# A minibinder against a GatB/YqeY domain

The target was a GatB/YqeY domain-containing protein from Anaerolineae, possibly a single domain of the full protein. Its binding site was mostly helical, with hydrophobic side chains set among lysines and acidic residues.

Target sequence: MSVKDTLEAALKQAMRDKDEMKRNSLRLALSTMKLAEVDAGKELDDLAVFALLQKEIKTKEETIAEAIKGGRNEMAASLQPEIDFLKEFLPKELSDSELSDLVKLAIQETGAQTIKEMGKVMKIAIDKAAGQASNDRISKIVKEILTTEK

Starting minibinder, 63 residues long: SPITMEGWSPEEAAEYAAAVFGVREEDARRVYEEMVRESGPRVDLDRFEERLEELLRRLERAR

All structures and binding outcomes described here came from a structure prediction model, and none was measured.

Initially, binder Ile3, Trp8, Glu12 and Tyr16 gathered around the target's Ile115–Lys116 loop, while binder Tyr16, Ala19 and Val20 covered target Met118 and Met122. Binder Glu49 paired with target Lys143. Each mutant was made from, and compared with, the best design so far, called the baseline.

## The N-terminal loop and helix 3

The first mutant combined G7R in the binder's N-terminal loop with L45M in helix 3. Gly7 had grazed target Lys116, and Leu45 had brushed target Ile115 and Lys143. The pair was predicted to be damaging and was dropped. No reliable pose emerged, so contacts could not explain the loss.

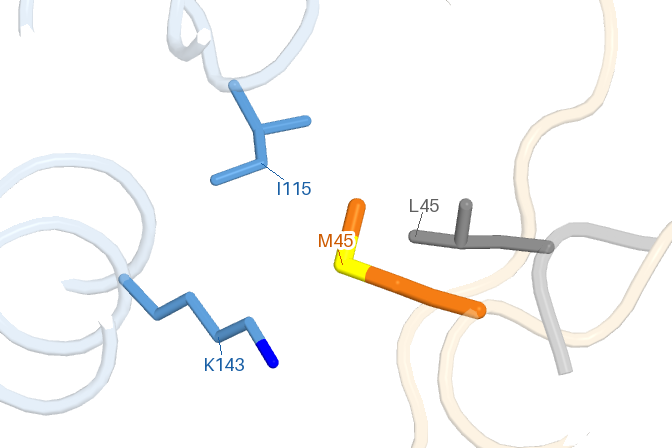
L45M is shown near target Ile115 and Lys143, with the old side chain gray, the new one orange and target residues blue. These views use one predicted model apiece and draw its polar contacts as dashes; the text goes by what most predictions agree on, which may be fewer bonds.

L56V and E60L both lay in helix 3, where Leu56 had no lasting target contact and Glu60 only skimmed target Lys55. Computed binding went up, and this mutant became the baseline. Leu60 rested on target Thr59, and Val56 lightly touched Lys55. Binder Arg63 also engaged target Leu28 and Thr32, while the Gly7 backbone hydrogen-bonded to target Lys116. Leucine may have suited the threonine's methyl group better than a carboxylate did, although the two swaps were not separated.

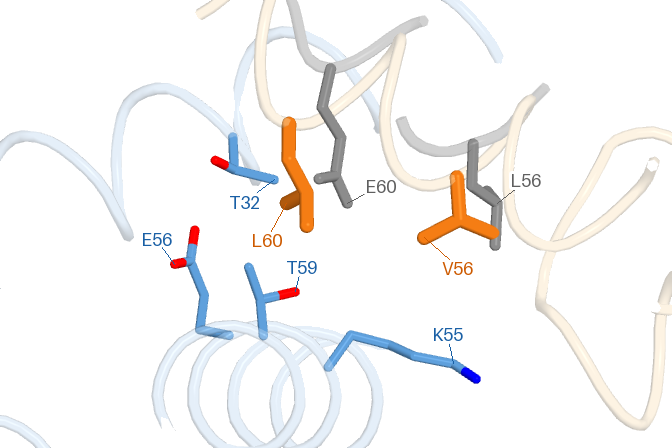
E60L and L56V appear with target Thr32, Lys55, Glu56 and Thr59, the old binder laid onto the new pose.

## Helices 1 and 3 across the site

E12D shortened a helix 1 residue that lay against target Lys116, and L59G removed a helix 3 side chain that grazed target Leu35. The mutant was inferior by the score. Asp12 still met Lys116, but the binder shifted. It gained a salt bridge from Glu15 to target Lys120 while losing contacts with target Leu28, Thr32 and Thr59. Glycine may have loosened the end of helix 3.

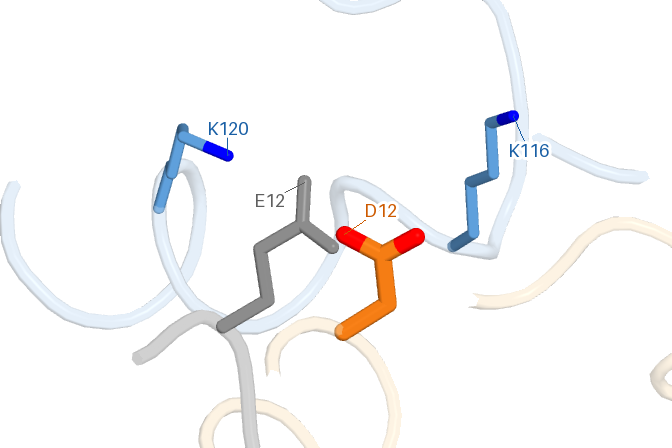
E12D is shown with target Lys116 and Lys120.

F21L in helix 1 and R57Q in helix 3 replaced residues in marginal contact with target Lys55 and Glu62, respectively. This design was predicted to bind worse. Neither replacement held a steady contact, and in the shifted pose binder Gly7 lost its hydrogen bond and Leu60 left target Thr59. The light original contacts perhaps helped orient the binder.

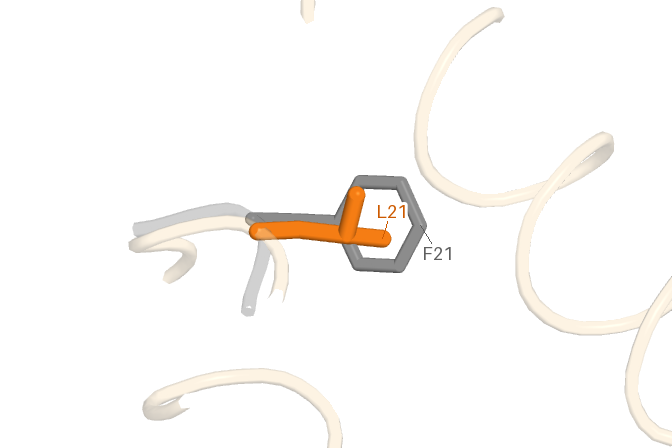
F21L is shown with the old binder laid onto the new pose.

Next came A19S with L60T. Ala19, in helix 1, had touched target Met122 and made a backbone hydrogen bond to Asn135, while Leu60 had covered target Thr59. Computed binding went down. Ser19 kept the Met122 contact and hydrogen-bonded to the backbone of target Gly119, but Thr60 found no steady partner and binder Arg63 slipped off target Leu28. The lost packing may have outweighed the new bond.

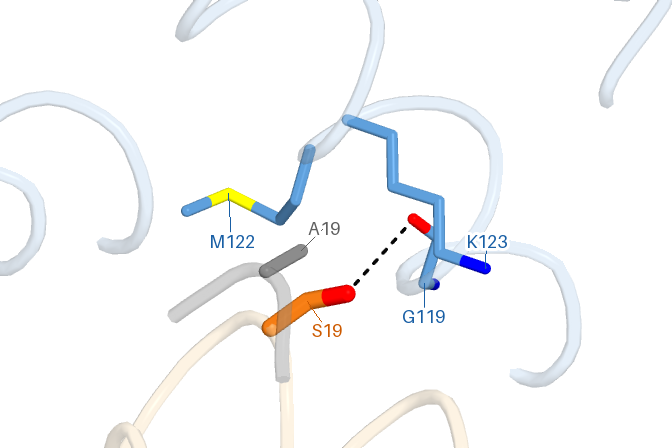
A19S appears beside target Gly119, Met122 and Lys123.

## The binder's termini and the Lys116 loop

I3V trimmed a loop residue lying on target Ile115 and Thr147, and E12D again shortened the side chain against target Lys116. Together they were predicted to destabilize the complex. Val3 retained both partners, but Asp12 scarcely reached Lys116, and binder Tyr16 lost a hydrogen bond to target Lys143. A new salt bridge from binder Arg57 to target Glu62 came with binder Glu53 close to that same acid. Glutamate's extra reach at position 12 possibly mattered.

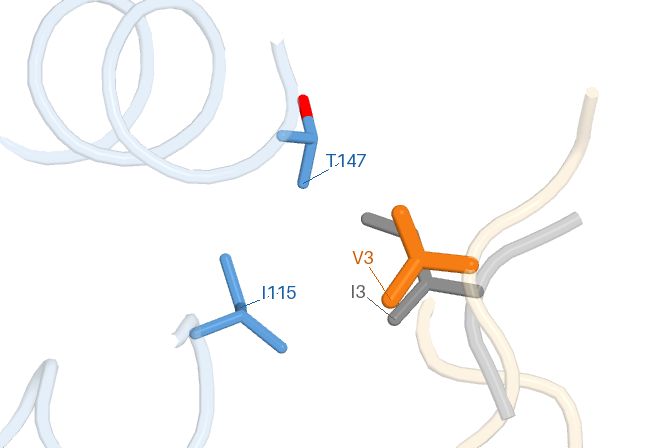
I3V is shown against target Ile115 and Thr147.

T4P changed a loop residue with no steady contact, while L60E restored the original acid in place of the leucine on target Thr59. The result was inferior to the baseline by the score. Pro4 remained unengaged, Glu60 sat near target Glu62, and binder Arg63 lost its hold on target Leu28 and Thr32. Repulsion between the acids was a plausible cause, though proline could have contributed.

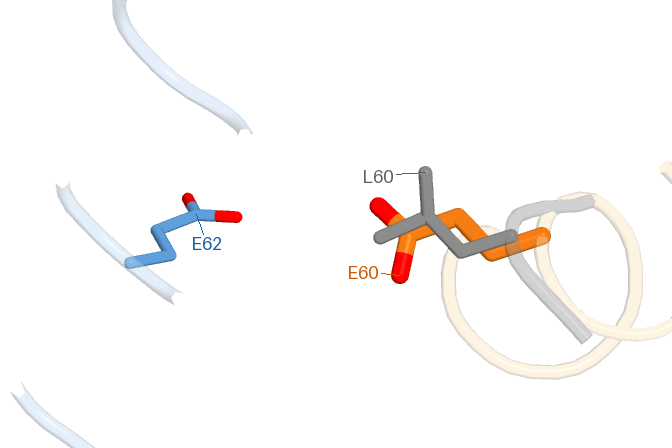
L60E appears with target Glu62, the old binder laid onto the new pose.

G7P alone replaced the loop glycine whose backbone bonded to target Lys116. The swap was predicted to be damaging, and the binder could not be placed with confidence. Since the earlier mutant carrying Arg7 had behaved similarly, the loop may have needed a backbone shape that glycine adopts most easily.

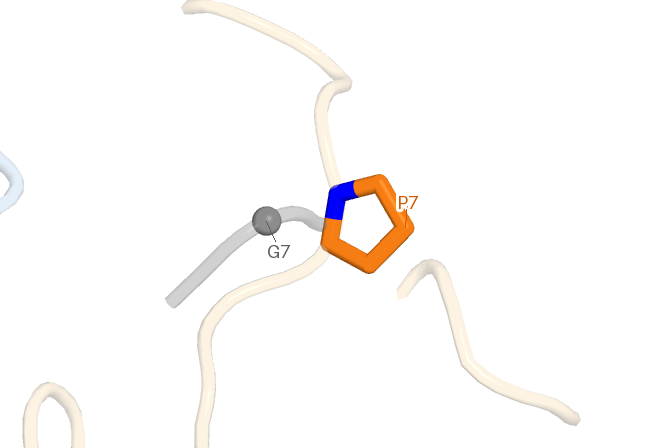
G7P is shown in close-up.

E12Y and E53F put aromatic rings in place of two binder acids: Glu12, against target Lys116, and Glu53 of helix 3, paired with target Lys58. Computed binding fell sharply. No dependable pose was available to inspect, but removing two acids that faced lysines probably weakened the charge match.

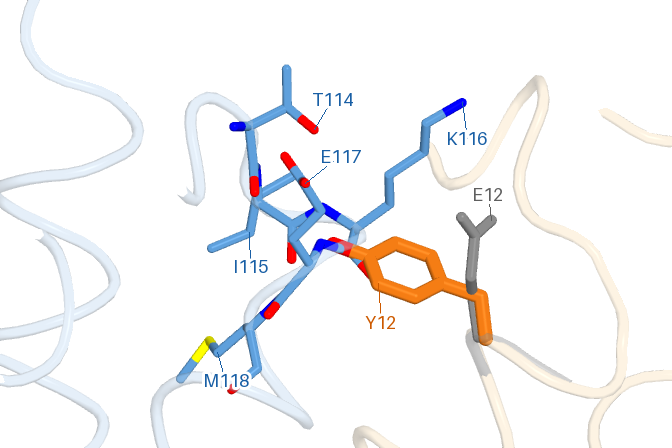
E12Y is shown with target Thr114 through Met118, the mutant laid onto the earlier design's pose.

At the binder's C-terminus, R63L replaced an arginine that touched target Leu28, hydrogen-bonded to Thr32 and formed a salt bridge with Glu56. The mutant was predicted to bind worse. Leu63 settled against target Thr32 and Leu35, but this packing apparently could not make up for arginine's polar interactions.

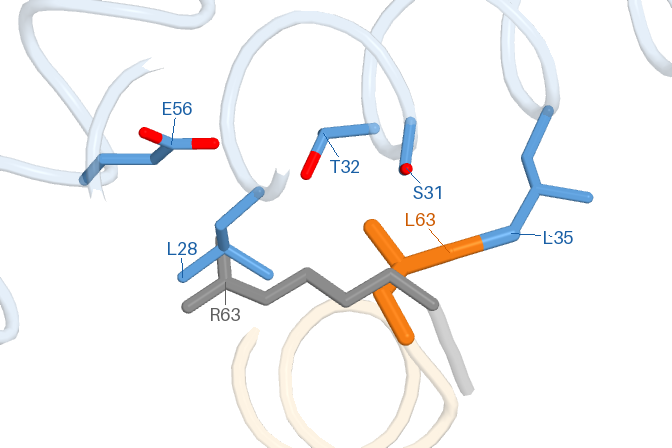
R63L appears among target Leu28, Ser31, Thr32, Leu35 and Glu56.

L60M exchanged the leucine on target Thr59 for a more flexible hydrophobic residue. It was predicted to be tolerated, with essentially no change, and the baseline kept leucine. Met60 leaned on target Glu56 instead, suggesting that a sizeable nonpolar side chain could find more than one seat here.

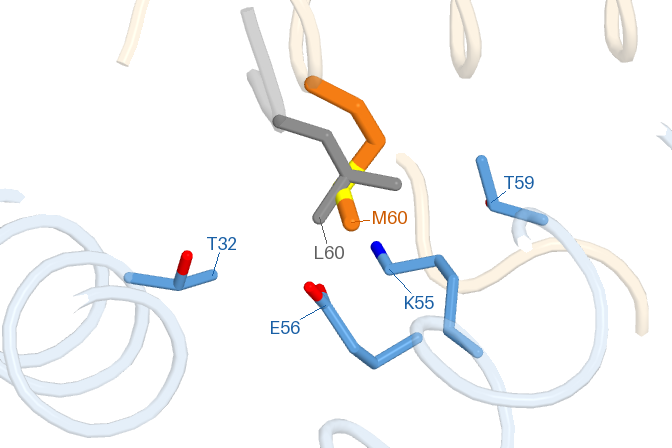
L60M is shown with target Thr32, Lys55, Glu56 and Thr59.

## The methionine patch and its charged surroundings

A19V was combined with L45M. Ala19 had contacted target Met122 and Asn135, while Leu45 had only brushed target Ile115 and Lys143. The pair was predicted to be advantageous, and both swaps entered the baseline. Val19 lay against target Met122 and Lys123, and Met45 made fuller contact with Ile115 and Lys143. The backbone of binder Val20 gained a hydrogen bond to target Asn135, although Tyr16 lost its bond to target Lys143. Closer packing probably helped, but neither swap could be credited alone. The result also cast suspicion on G7R in the first mutant.

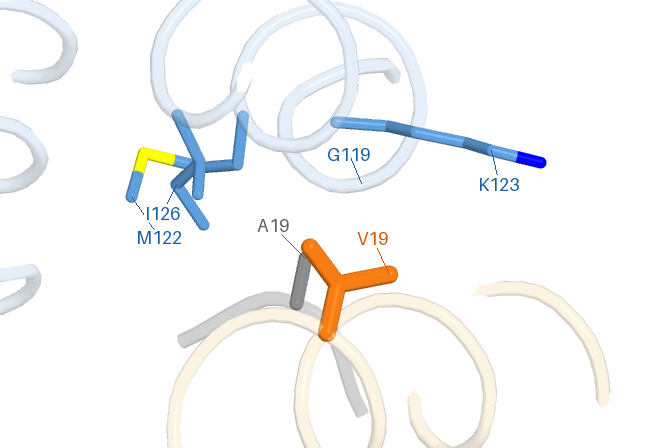
A19V appears beside target Gly119, Met122, Lys123 and Ile126.

E12G removed the side chain on target Lys116, and R24K altered a loop residue just within reach of target Asp39. This mutant was far inferior by the score and had no trustworthy pose. Glycine might have both sacrificed the Lys116 contact and weakened helix 1, though a cost from R24K could not be excluded.

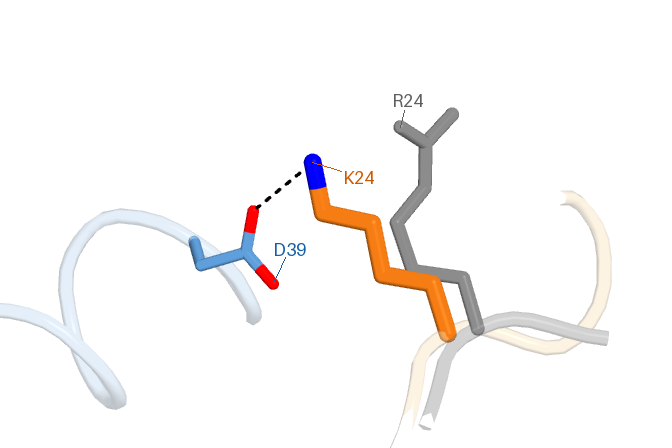
R24K is shown near target Asp39.

V20H changed a helix 1 residue that rested on target Met122 and bonded through its backbone to Asn135. Computed binding rose greatly, making this the new baseline. His20 preserved both interactions, added packing against Asn135 and hydrogen-bonded to target Asp136. Elsewhere, binder Tyr16, Val19 and Met45 gained contacts with target Met122, Asn135 and Met118, respectively. The imidazole likely suited this border between nonpolar and polar surface because it offered both a flat face and hydrogen-bonding nitrogens.

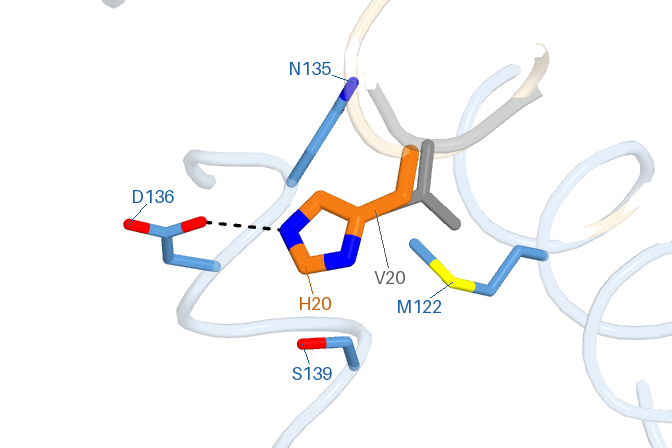
V20H appears with target Met122, Asn135, Asp136 and Ser139.

E15K reversed a helix 1 charge, and E49V removed one from helix 3. Glu15 had touched target Gly119 and paired with Lys123, while Glu49 had paired with target Lys143. The swaps were predicted to destabilize the complex severely. The pose was too uncertain to read, but losing both salt bridges and placing a lysine opposite target lysines offered a likely explanation.

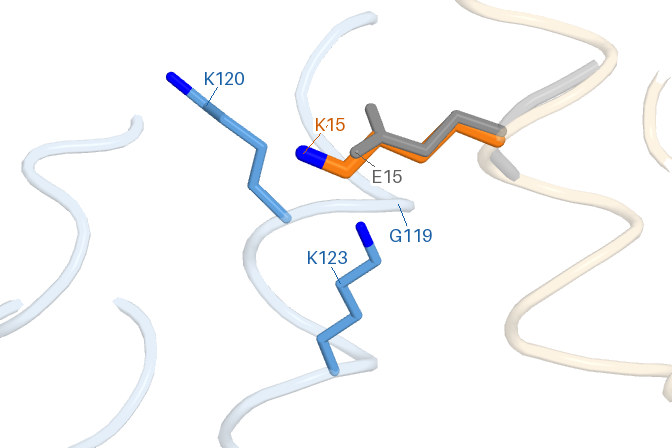
E15K is shown with target Gly119, Lys120 and Lys123, the mutant laid onto the earlier design's pose.

E53I replaced a helix 3 acid that paired with target Lys58 but also lay near target Glu62 and Asp136. The mutant was predicted to bind worse. Ile53 made no lasting contact, suggesting that the salt bridge had been worth more than relief from the neighbouring acids.

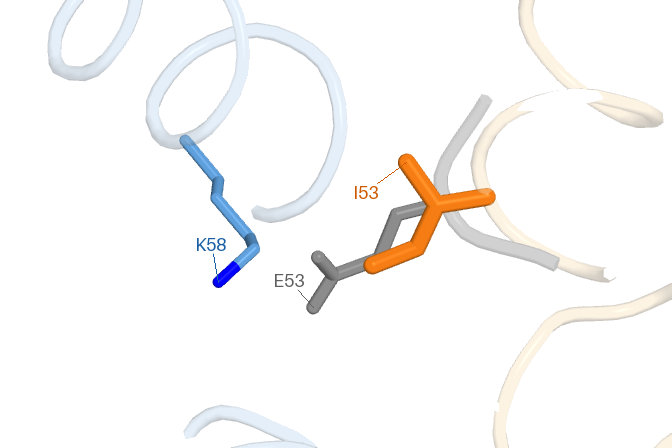
E53I appears beside target Lys58.

## The whole interface

The best design carried A19V, V20H, L45M, L56V and E60L. It was far superior to the start by the score, and its interface was predicted with confidence.

Final sequence: SPITMEGWSPEEAAEYAAVHFGVREEDARRVYEEMVRESGPRVDMDRFEERLEELVRRLLRAR

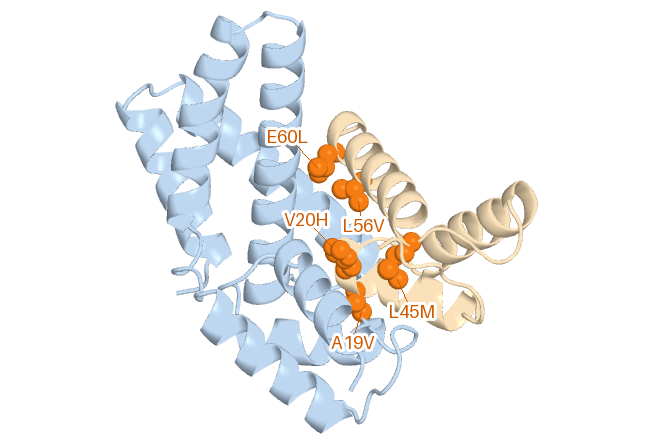
The final complex is shown with the target pale blue, the binder pale orange and the side chains that differ from the start as orange spheres.

The predictions favored a binder that covered target Met118 and Met122 with aromatic or nonpolar side chains, here Tyr16, Val19 and Met45. Beside them, His20, the clearest single gain, reached target Asn135 and Asp136. Binder Trp8 and Glu12 held the target's Lys116 loop, and leucine or methionine at position 60 suited the surface around target Thr59 and Glu56.

Around this packing, the preferred design matched charges: binder Glu15, Glu49 and Glu53 faced target Lys123, Lys143 and Lys58, while binder Arg24, Arg57 and Arg63 faced target Asp39, Glu62 and Glu56. Single swaps argued against proline at binder position 7 and against trading Glu53 or Arg63 for an aliphatic residue. Paired swaps argued, less certainly, against replacing Glu12, removing the acids at 15 and 49, putting glycine in the helices, or placing an acid or a small polar residue at 60.